The starting design was a 63-residue minibinder, modelled with its second strand running along the edge of a sheet in the target, a STAS/SEC14 domain-containing protein from Pseudoalteromonas.

The target sequence: MSNTSQKKAFSYSVDIYHNLGYILVVAQGCGSKSDIKNMYQTIGKAAKIAKIDKLILNGTQLTLDYSGSDVIKVLKMIARLFNHFYIARVITPADFKSDLIDVFAQRHALNIKSFFNEHDAYEWLITQS

The starting binder: MKYELTVIGPNGEIIRFYSPSEKKLERIAKEMIKLLRKEGKRIRVFFSQDESSIRAIIIVEEN

Backbone model:
Amino acid sequence: MSNTSQKKAFSYSVDIYHNLGYILVVAQGCGSKSDIKNMYQTIGKAAKIAKIDKLILNGTQLTLDYSGSDVIKVLKMIARLFNHFYIARVITPADFKSDLIDVFAQRHALNIKSFFNEHDAYEWLITQS
Amino acid sequence: MKYELTVIGPNGEIIRFYSPSEKKLERIAKEMIKLLRKEGKRIRVFFSQDESSIRAIIIVEEN
């Protein structure tokens, strides 16, 4: 019997708290390269209209359906769109051990930090200016 | 009274804006509509109100 991993459909929601000055994105399921690119492009458009540069991305239920050089290409696009943002990632401890995004952020001087819950992410984010 | 703006994308994306200011949400909605129309998108706009909230909804359809 072969082990077949179940793939959840990719979806996300964007909540823009204009009065508090930040954006919450919760993403889940198995995201393709185009899914992730489209999501960040949508976030960037909404953020520009709202004039908000603070983002919490909760990806605790998100998996990526791509690897290798595609990961780097997507991260480069993210860096171009969000180079002046403060981004708090909410991840699991398992994601933290295997995640290359923190290394990429350090190399590209991006203001990205990872957390294990939304409360800590928010607390860090509101201290940024 | 709560003020909300929801934008629903052609692939089911849900973007919600929250503000205590109706004027700020109205300006955001107008800017979003202008941008979407300039991109050639077909949109529908709905308004709803209940006892606790006023909501505007922009639905973006695929070309």

Backbone hydrogen bonds joined the binder's Ile14, Arg16 and Tyr18 to the target's Val14, Ile16 and His18. Alongside, the binder's first helix lay against the target's His18, Lys45 and Ile49. All the structures here are models, so every effect on binding is a prediction, not a measurement.

We begin with I15W/E39A, where predicted binding suffered badly. The binder's Ile15 had rested against the target's Val14 and Thr42, and its Glu39 had formed a salt bridge with the target's Lys45. The variant could not be placed reliably. Tryptophan may have been too bulky, and alanine cannot pair with a charge, but the two effects could not be separated.

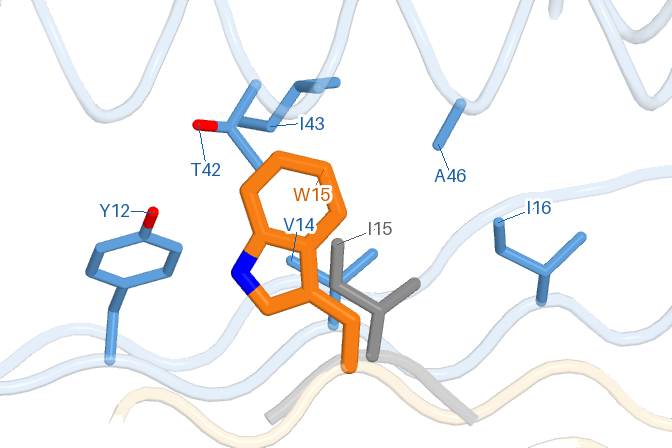
I15W, laid onto the earlier design's pose near the target's Val14, Ile16 and Thr42, with the old side chain gray, the new one orange and target residues blue. These views use one predicted model apiece and draw its polar contacts as dashes; the discussion ignores those that don't recur across predictions.

Round two was F47K, and predicted binding moved upward. This position, on the binder's third strand, made no lasting contact with the target as phenylalanine or as lysine, so the contacts did not explain the gain. The variant became the current lead.

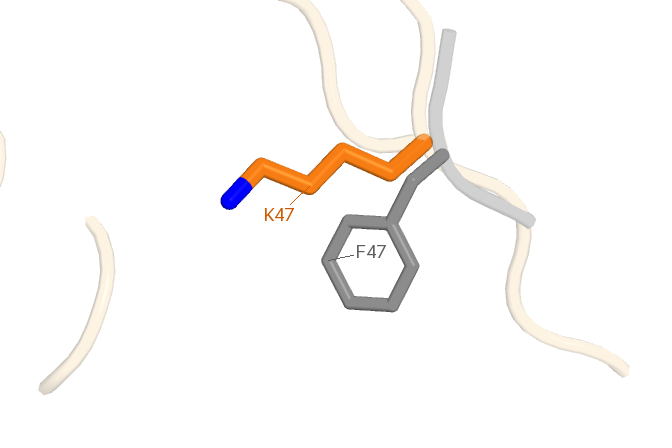
F47K, with no target residue close enough to be drawn.

The binder with E26K was a comparable hit to the current lead in the prediction. Neither side chain engaged the target from this spot on the first helix, which may be why reversing the charge mattered so little. Glu26 stayed.

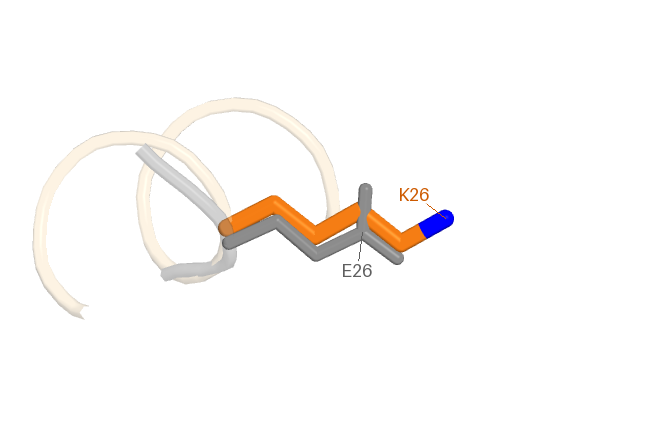
E26K, with no target residue near enough to appear.

E39L is worth a look, because it sharply impaired predicted binding. Leucine removed the helix's negatively charged partner for the target's Lys45, and the model gave no dependable arrangement of the complex. With nothing else changed this time, the result suggested that a hydrophobic side chain could not stand in for the salt bridge.

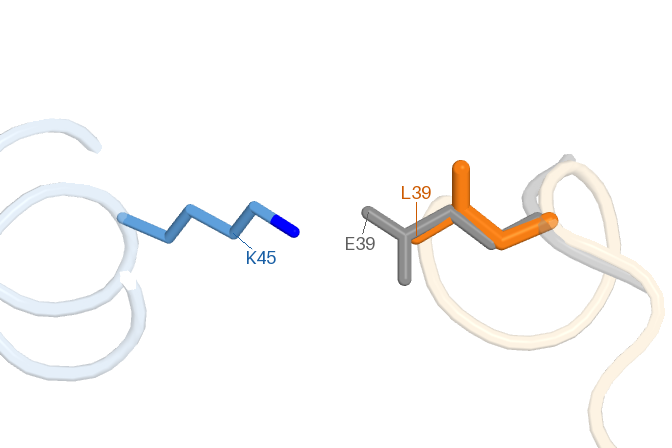
E39L beside the target's Lys45.

With Y18L, the binder was expected to bind much less tightly. Its Tyr18 had hydrogen-bonded to the target's Asp15 and lain against both Asp15 and Tyr17. Leucine kept the backbone pairing and still touched the target's Tyr17, but lost Asp15, while the binder's Leu35 came away from the target's Lys45. Strand pairing alone was apparently not enough, and the ring and hydroxyl probably supplied what leucine lacked.

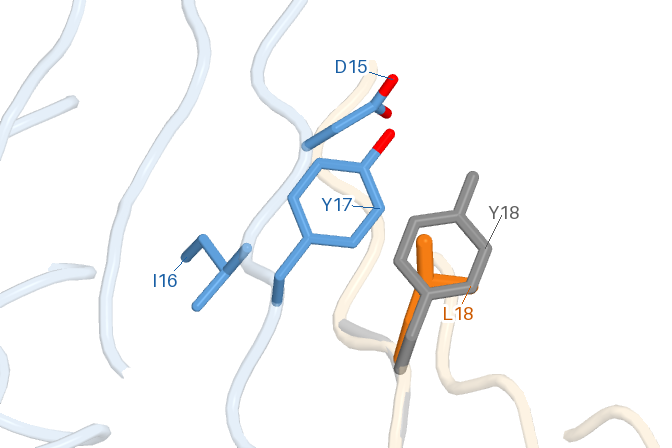
Y18L with the target's Asp15, Ile16 and Tyr17.

For E13R, the predicted effect on binding was strongly unfavorable. Glu13, in the loop leading into the binder's second strand, had leaned on the target's Tyr12, and with arginine the binder found no convincing placement. The longer, positive side chain may have suited this corner poorly, though the contacts did not show why.

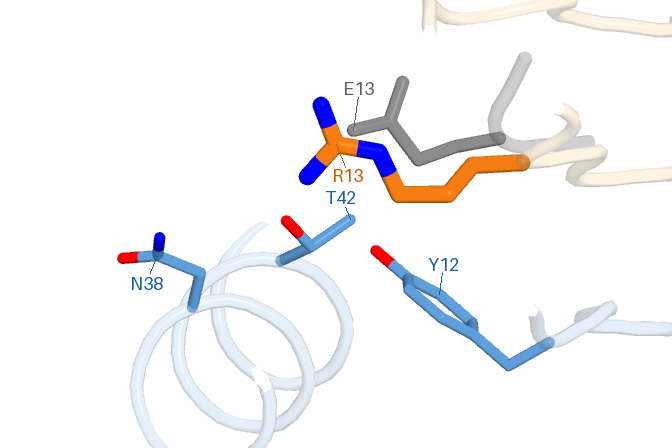
E13R near the target's Tyr12, Asn38 and Thr42.

As for E39R, predicted binding suffered severely. The swap put a positive charge where the binder's glutamate had paired with the target's Lys45, and the docking became uncertain. Repulsion could have contributed, but since neutral leucine had fared badly too, the simplest reading was that this position needed its negative charge.

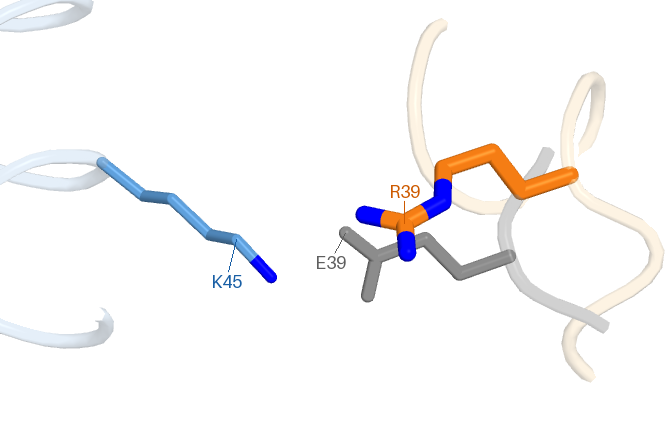
E39R beside the target's Lys45.

Round eight combined E13P/F17Y, and predicted binding went steeply upward. The binder's Pro13 touched the target's Tyr12, as glutamate had. On the strand, the binder's Tyr17 kept phenylalanine's contacts with the target's Ile16 and Ala50, and added Ala46, hydrogen-bonding to its backbone. The binder's Ile28 also reached the target's Ala50, while its Ile15 left the target's Thr42.

Proline may have stiffened the loop, and tyrosine offered a hydroxyl without giving up the ring, but this round could not divide the credit. Both swaps entered the current lead.

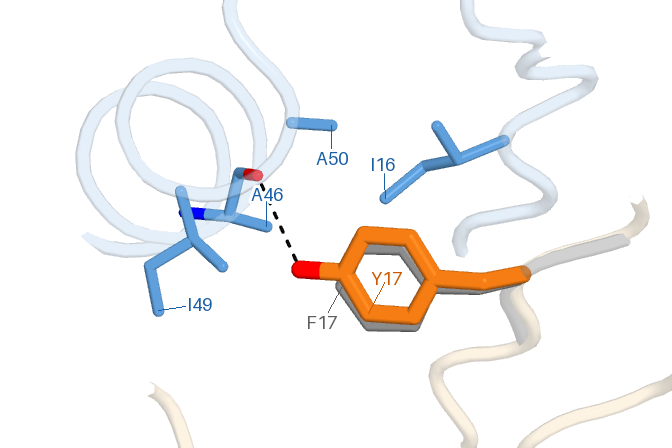
F17Y among the target's Ile16, Ala46, Ile49 and Ala50.

The binder with I28V came out as a stronger predicted hit than the current lead. On the helix, Ile28 had touched the target's His18, Ile49 and Ala50, whereas valine touched only Ile49. The binder's Tyr17 traded its hydrogen bond to the target's Ala46 for one to His18, and settled against that residue. The binder's Ile14 replaced Pro13 against the target's Tyr12, and its Arg16 lost a salt bridge to the target's Asp15.

Trimming one methyl group may have given the tyrosine room while preserving a hydrophobic contact. Val28 was carried forward.

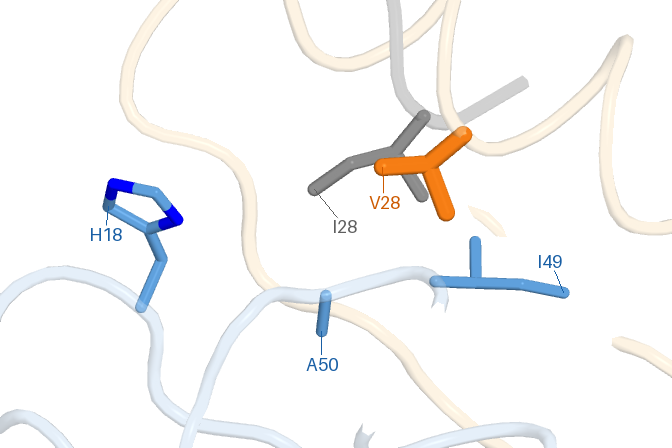
I28V with the target's His18, Ile49 and Ala50.

V28G deserves a look, because it greatly impaired predicted binding. Glycine left no side chain to meet the target's Ile49, and no reliable complex emerged. It also tends to loosen helices. The position seemed to want a compact hydrophobic group, with a limit to how much could be trimmed.

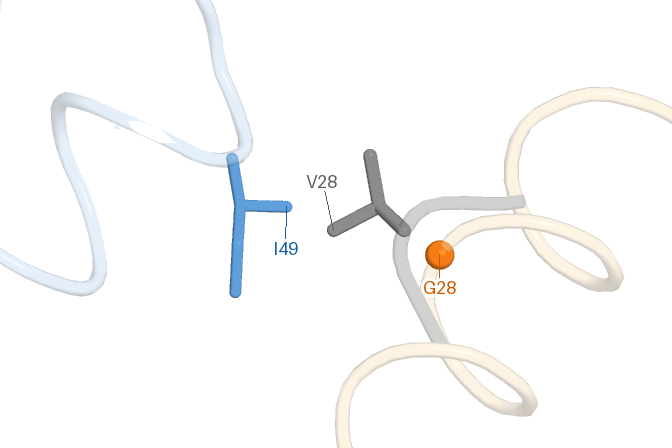
V28G next to the target's Ile49.

With R16I, the binder was expected to bind far less tightly. Its Arg16 had sat in the middle of the paired strand, bonded through the backbone to the target's Val14 and Ile16, and the variant could not be positioned with any certainty. Isoleucine usually suits strands, so the trouble may have been putting an uncharged, branched group near the target's Asp15.

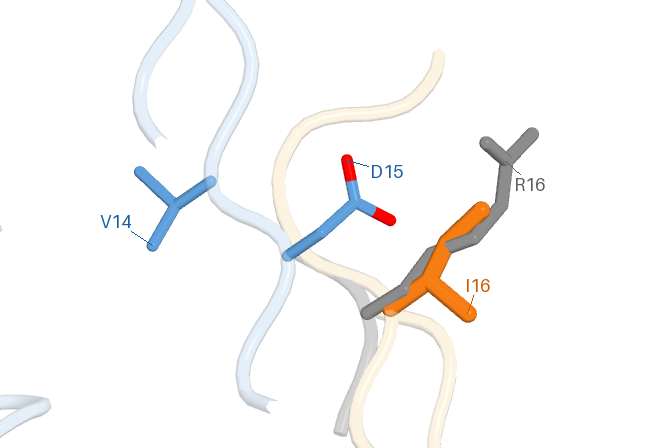
R16I, laid onto the earlier design's pose, with the target's Val14 and Asp15.

P13E had a markedly unfavorable predicted effect on binding. The restored glutamate lay against the target's Tyr12, which proline by now only grazed, and the binder's Arg16 regained its salt bridge. However, the binder's Ile14 left Tyr12, its Tyr17 lost the hydrogen bond to the target's His18, and its Pro20 shifted from His18 to the target's Asn19.

This reversal isolated the proline and showed that it mattered in this model, probably by shaping the loop more than by touching the target. Pro13 stayed.

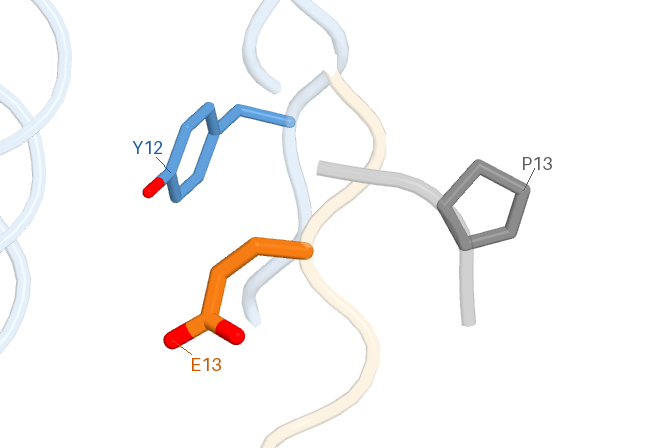
P13E beside the target's Tyr12, with the old binder laid onto the new pose.

When it came to K24L, predicted binding improved. Both side chains reached from the binder's helix to the target's His18, but leucine offered the ring an uncharged, hydrophobic surface, a plausible reason for the gain. The binder's Pro13 returned to the target's Tyr12, its Ile14 moved to the target's Ser13, and its Arg16 nestled against the target's Asp15. Leu24 joined the current lead.

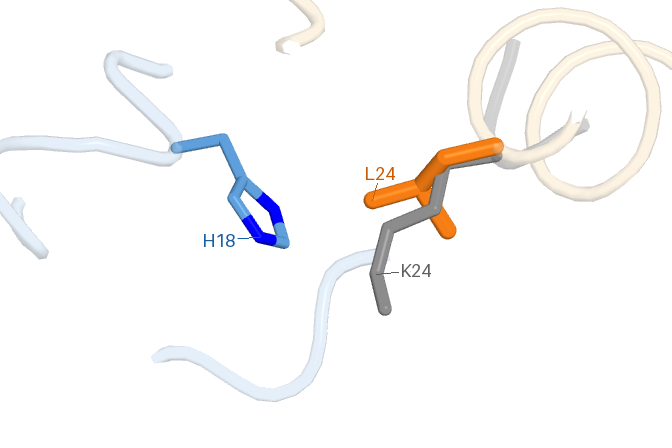
K24L against the target's His18.

Round fourteen was R16Y, and predicted binding went sharply downward. Tyrosine preserved the backbone pairing and touched the target's Asp15, but could not form the salt bridge that arginine made in the current lead. The binder also lost contact with the target's Tyr12, Ser13 and Ala50. Like isoleucine, the neutral ring seemed a poor neighbor for an aspartate.

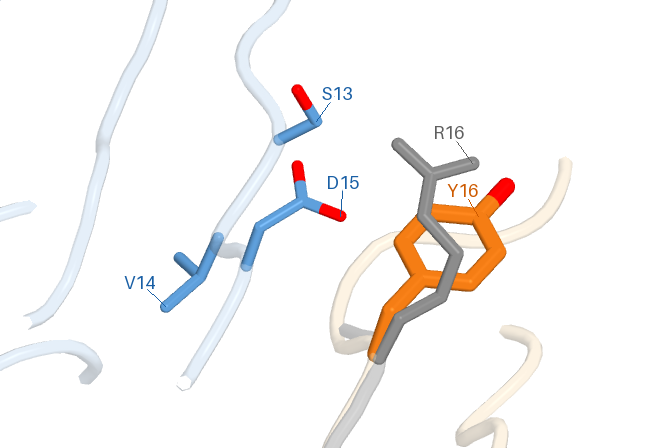
R16Y with the target's Ser13, Val14 and Asp15.

The binder with V28I/L35V was predicted to be a much weaker hit than the current lead. Its Ile28 touched the target's Ile49 and Ala50, and its Tyr17 abandoned the target's His18 for the Ala46 backbone, echoing the earlier arrangement with isoleucine. Farther along the binder's helix, Leu35 had spanned the target's Lys45 and Ile49, while valine only brushed Ile49. Crowding at one position and short reach at the other could both have contributed.

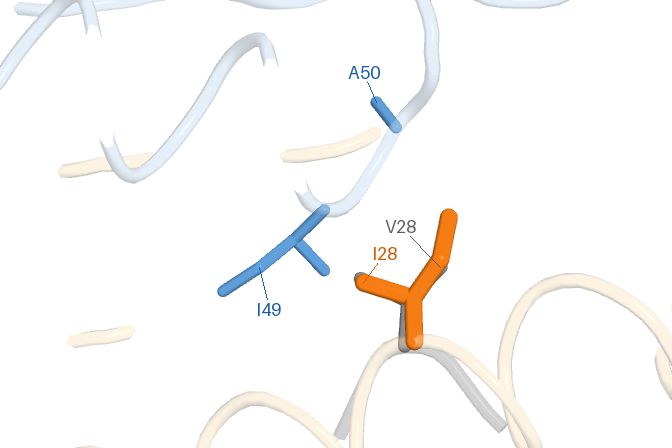
V28I with the target's Ile49 and Ala50.

I15Y/R16I merits a look, because it heavily impaired predicted binding. The binder adopted a different pose. Its Tyr15 met the target's Ser13 and Asp15 instead of Val14, while its Ile16 lay against the target's Val14 and Thr42, losing the salt bridge and the backbone bond to the target's Ile16. Since R16I had already been damaging alone, the tyrosine's share remained unknown.

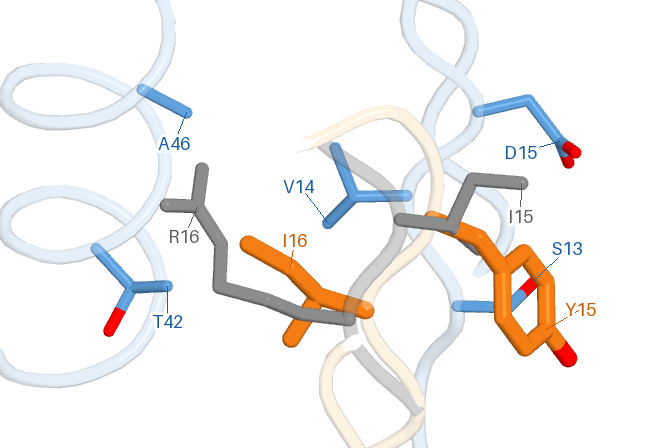
I15Y/R16I near the target's Ser13, Val14, Asp15 and Thr42, with the old binder laid onto the new pose.

With R16K, the binder was expected to bind about as tightly. Lysine kept the backbone pairing but had no salt bridge or other steady contact with the target's Asp15, and the binder's Ile14 left the target's Ser13. The bridge itself therefore looked dispensable. What arginine and lysine shared, and isoleucine and tyrosine lacked, was a long, flexible, positive side chain. Arg16 was retained.

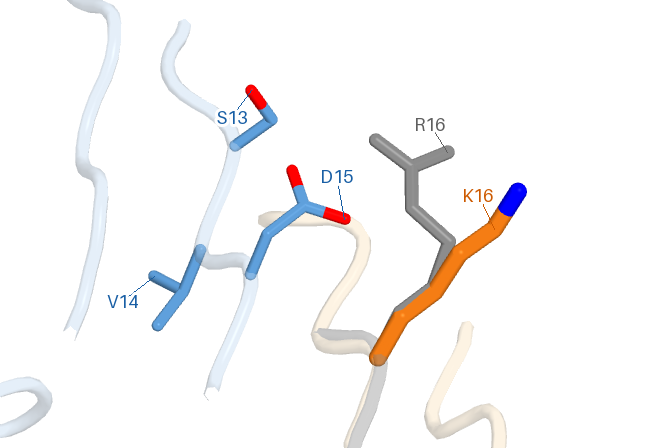
R16K with the target's Ser13, Val14 and Asp15.

For L24E, the predicted effect on binding was unfavorable. Glutamate did not maintain leucine's contact with the target's His18, and the binder's Ile14 again parted from the target's Ser13. With both lysine and glutamate trailing leucine, this spot appeared to prefer a hydrophobic surface to either charge.

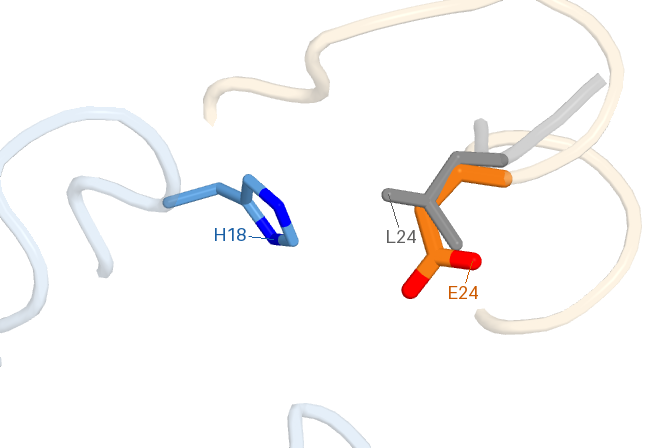
L24E near the target's His18.

The best design overall was thus the one carrying E13P/F17Y/K24L/I28V/F47K. It was predicted to bind far better than the start, with a confidently modelled interface.

Its sequence: MKYELTVIGPNGPIIRYYSPSEKLLERVAKEMIKLLRKEGKRIRVFKSQDESSIRAIIIVEEN

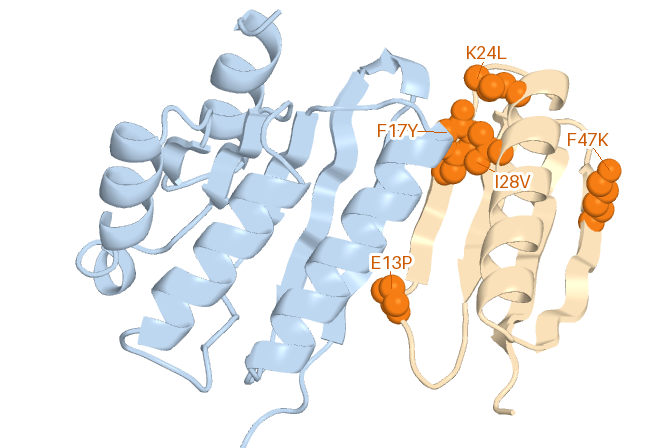
The whole final complex, with the target pale blue, the binder pale orange and the side chains that differ from the start as orange spheres.

So what did this target want? The predictions favored a binder strand paired with the target's Val14, Ile16 and His18. On that strand, they favored arginine or lysine at 16 and tyrosine at 18, both near the target's Asp15, with proline at 13 leading in. The binder's Tyr17 bonded to the target's His18 and its Ile15 covered the target's Val14, though neither was tested alone.

On the binder's helix, the predictions favored leucine at 24 against the target's His18, compact valine at 28 against its Ile49, and glutamate at 39 opposite its Lys45. The binder's Leu35 spanned those last two residues and was shortened only alongside another swap. Away from the interface, lysine was preferred to phenylalanine at 47, for reasons unknown.

The predictions argued against glutamate or arginine at binder position 13, isoleucine or tyrosine at 16, leucine at 18, a charge at 24, glycine or the larger isoleucine at 28, and giving up the acid at 39.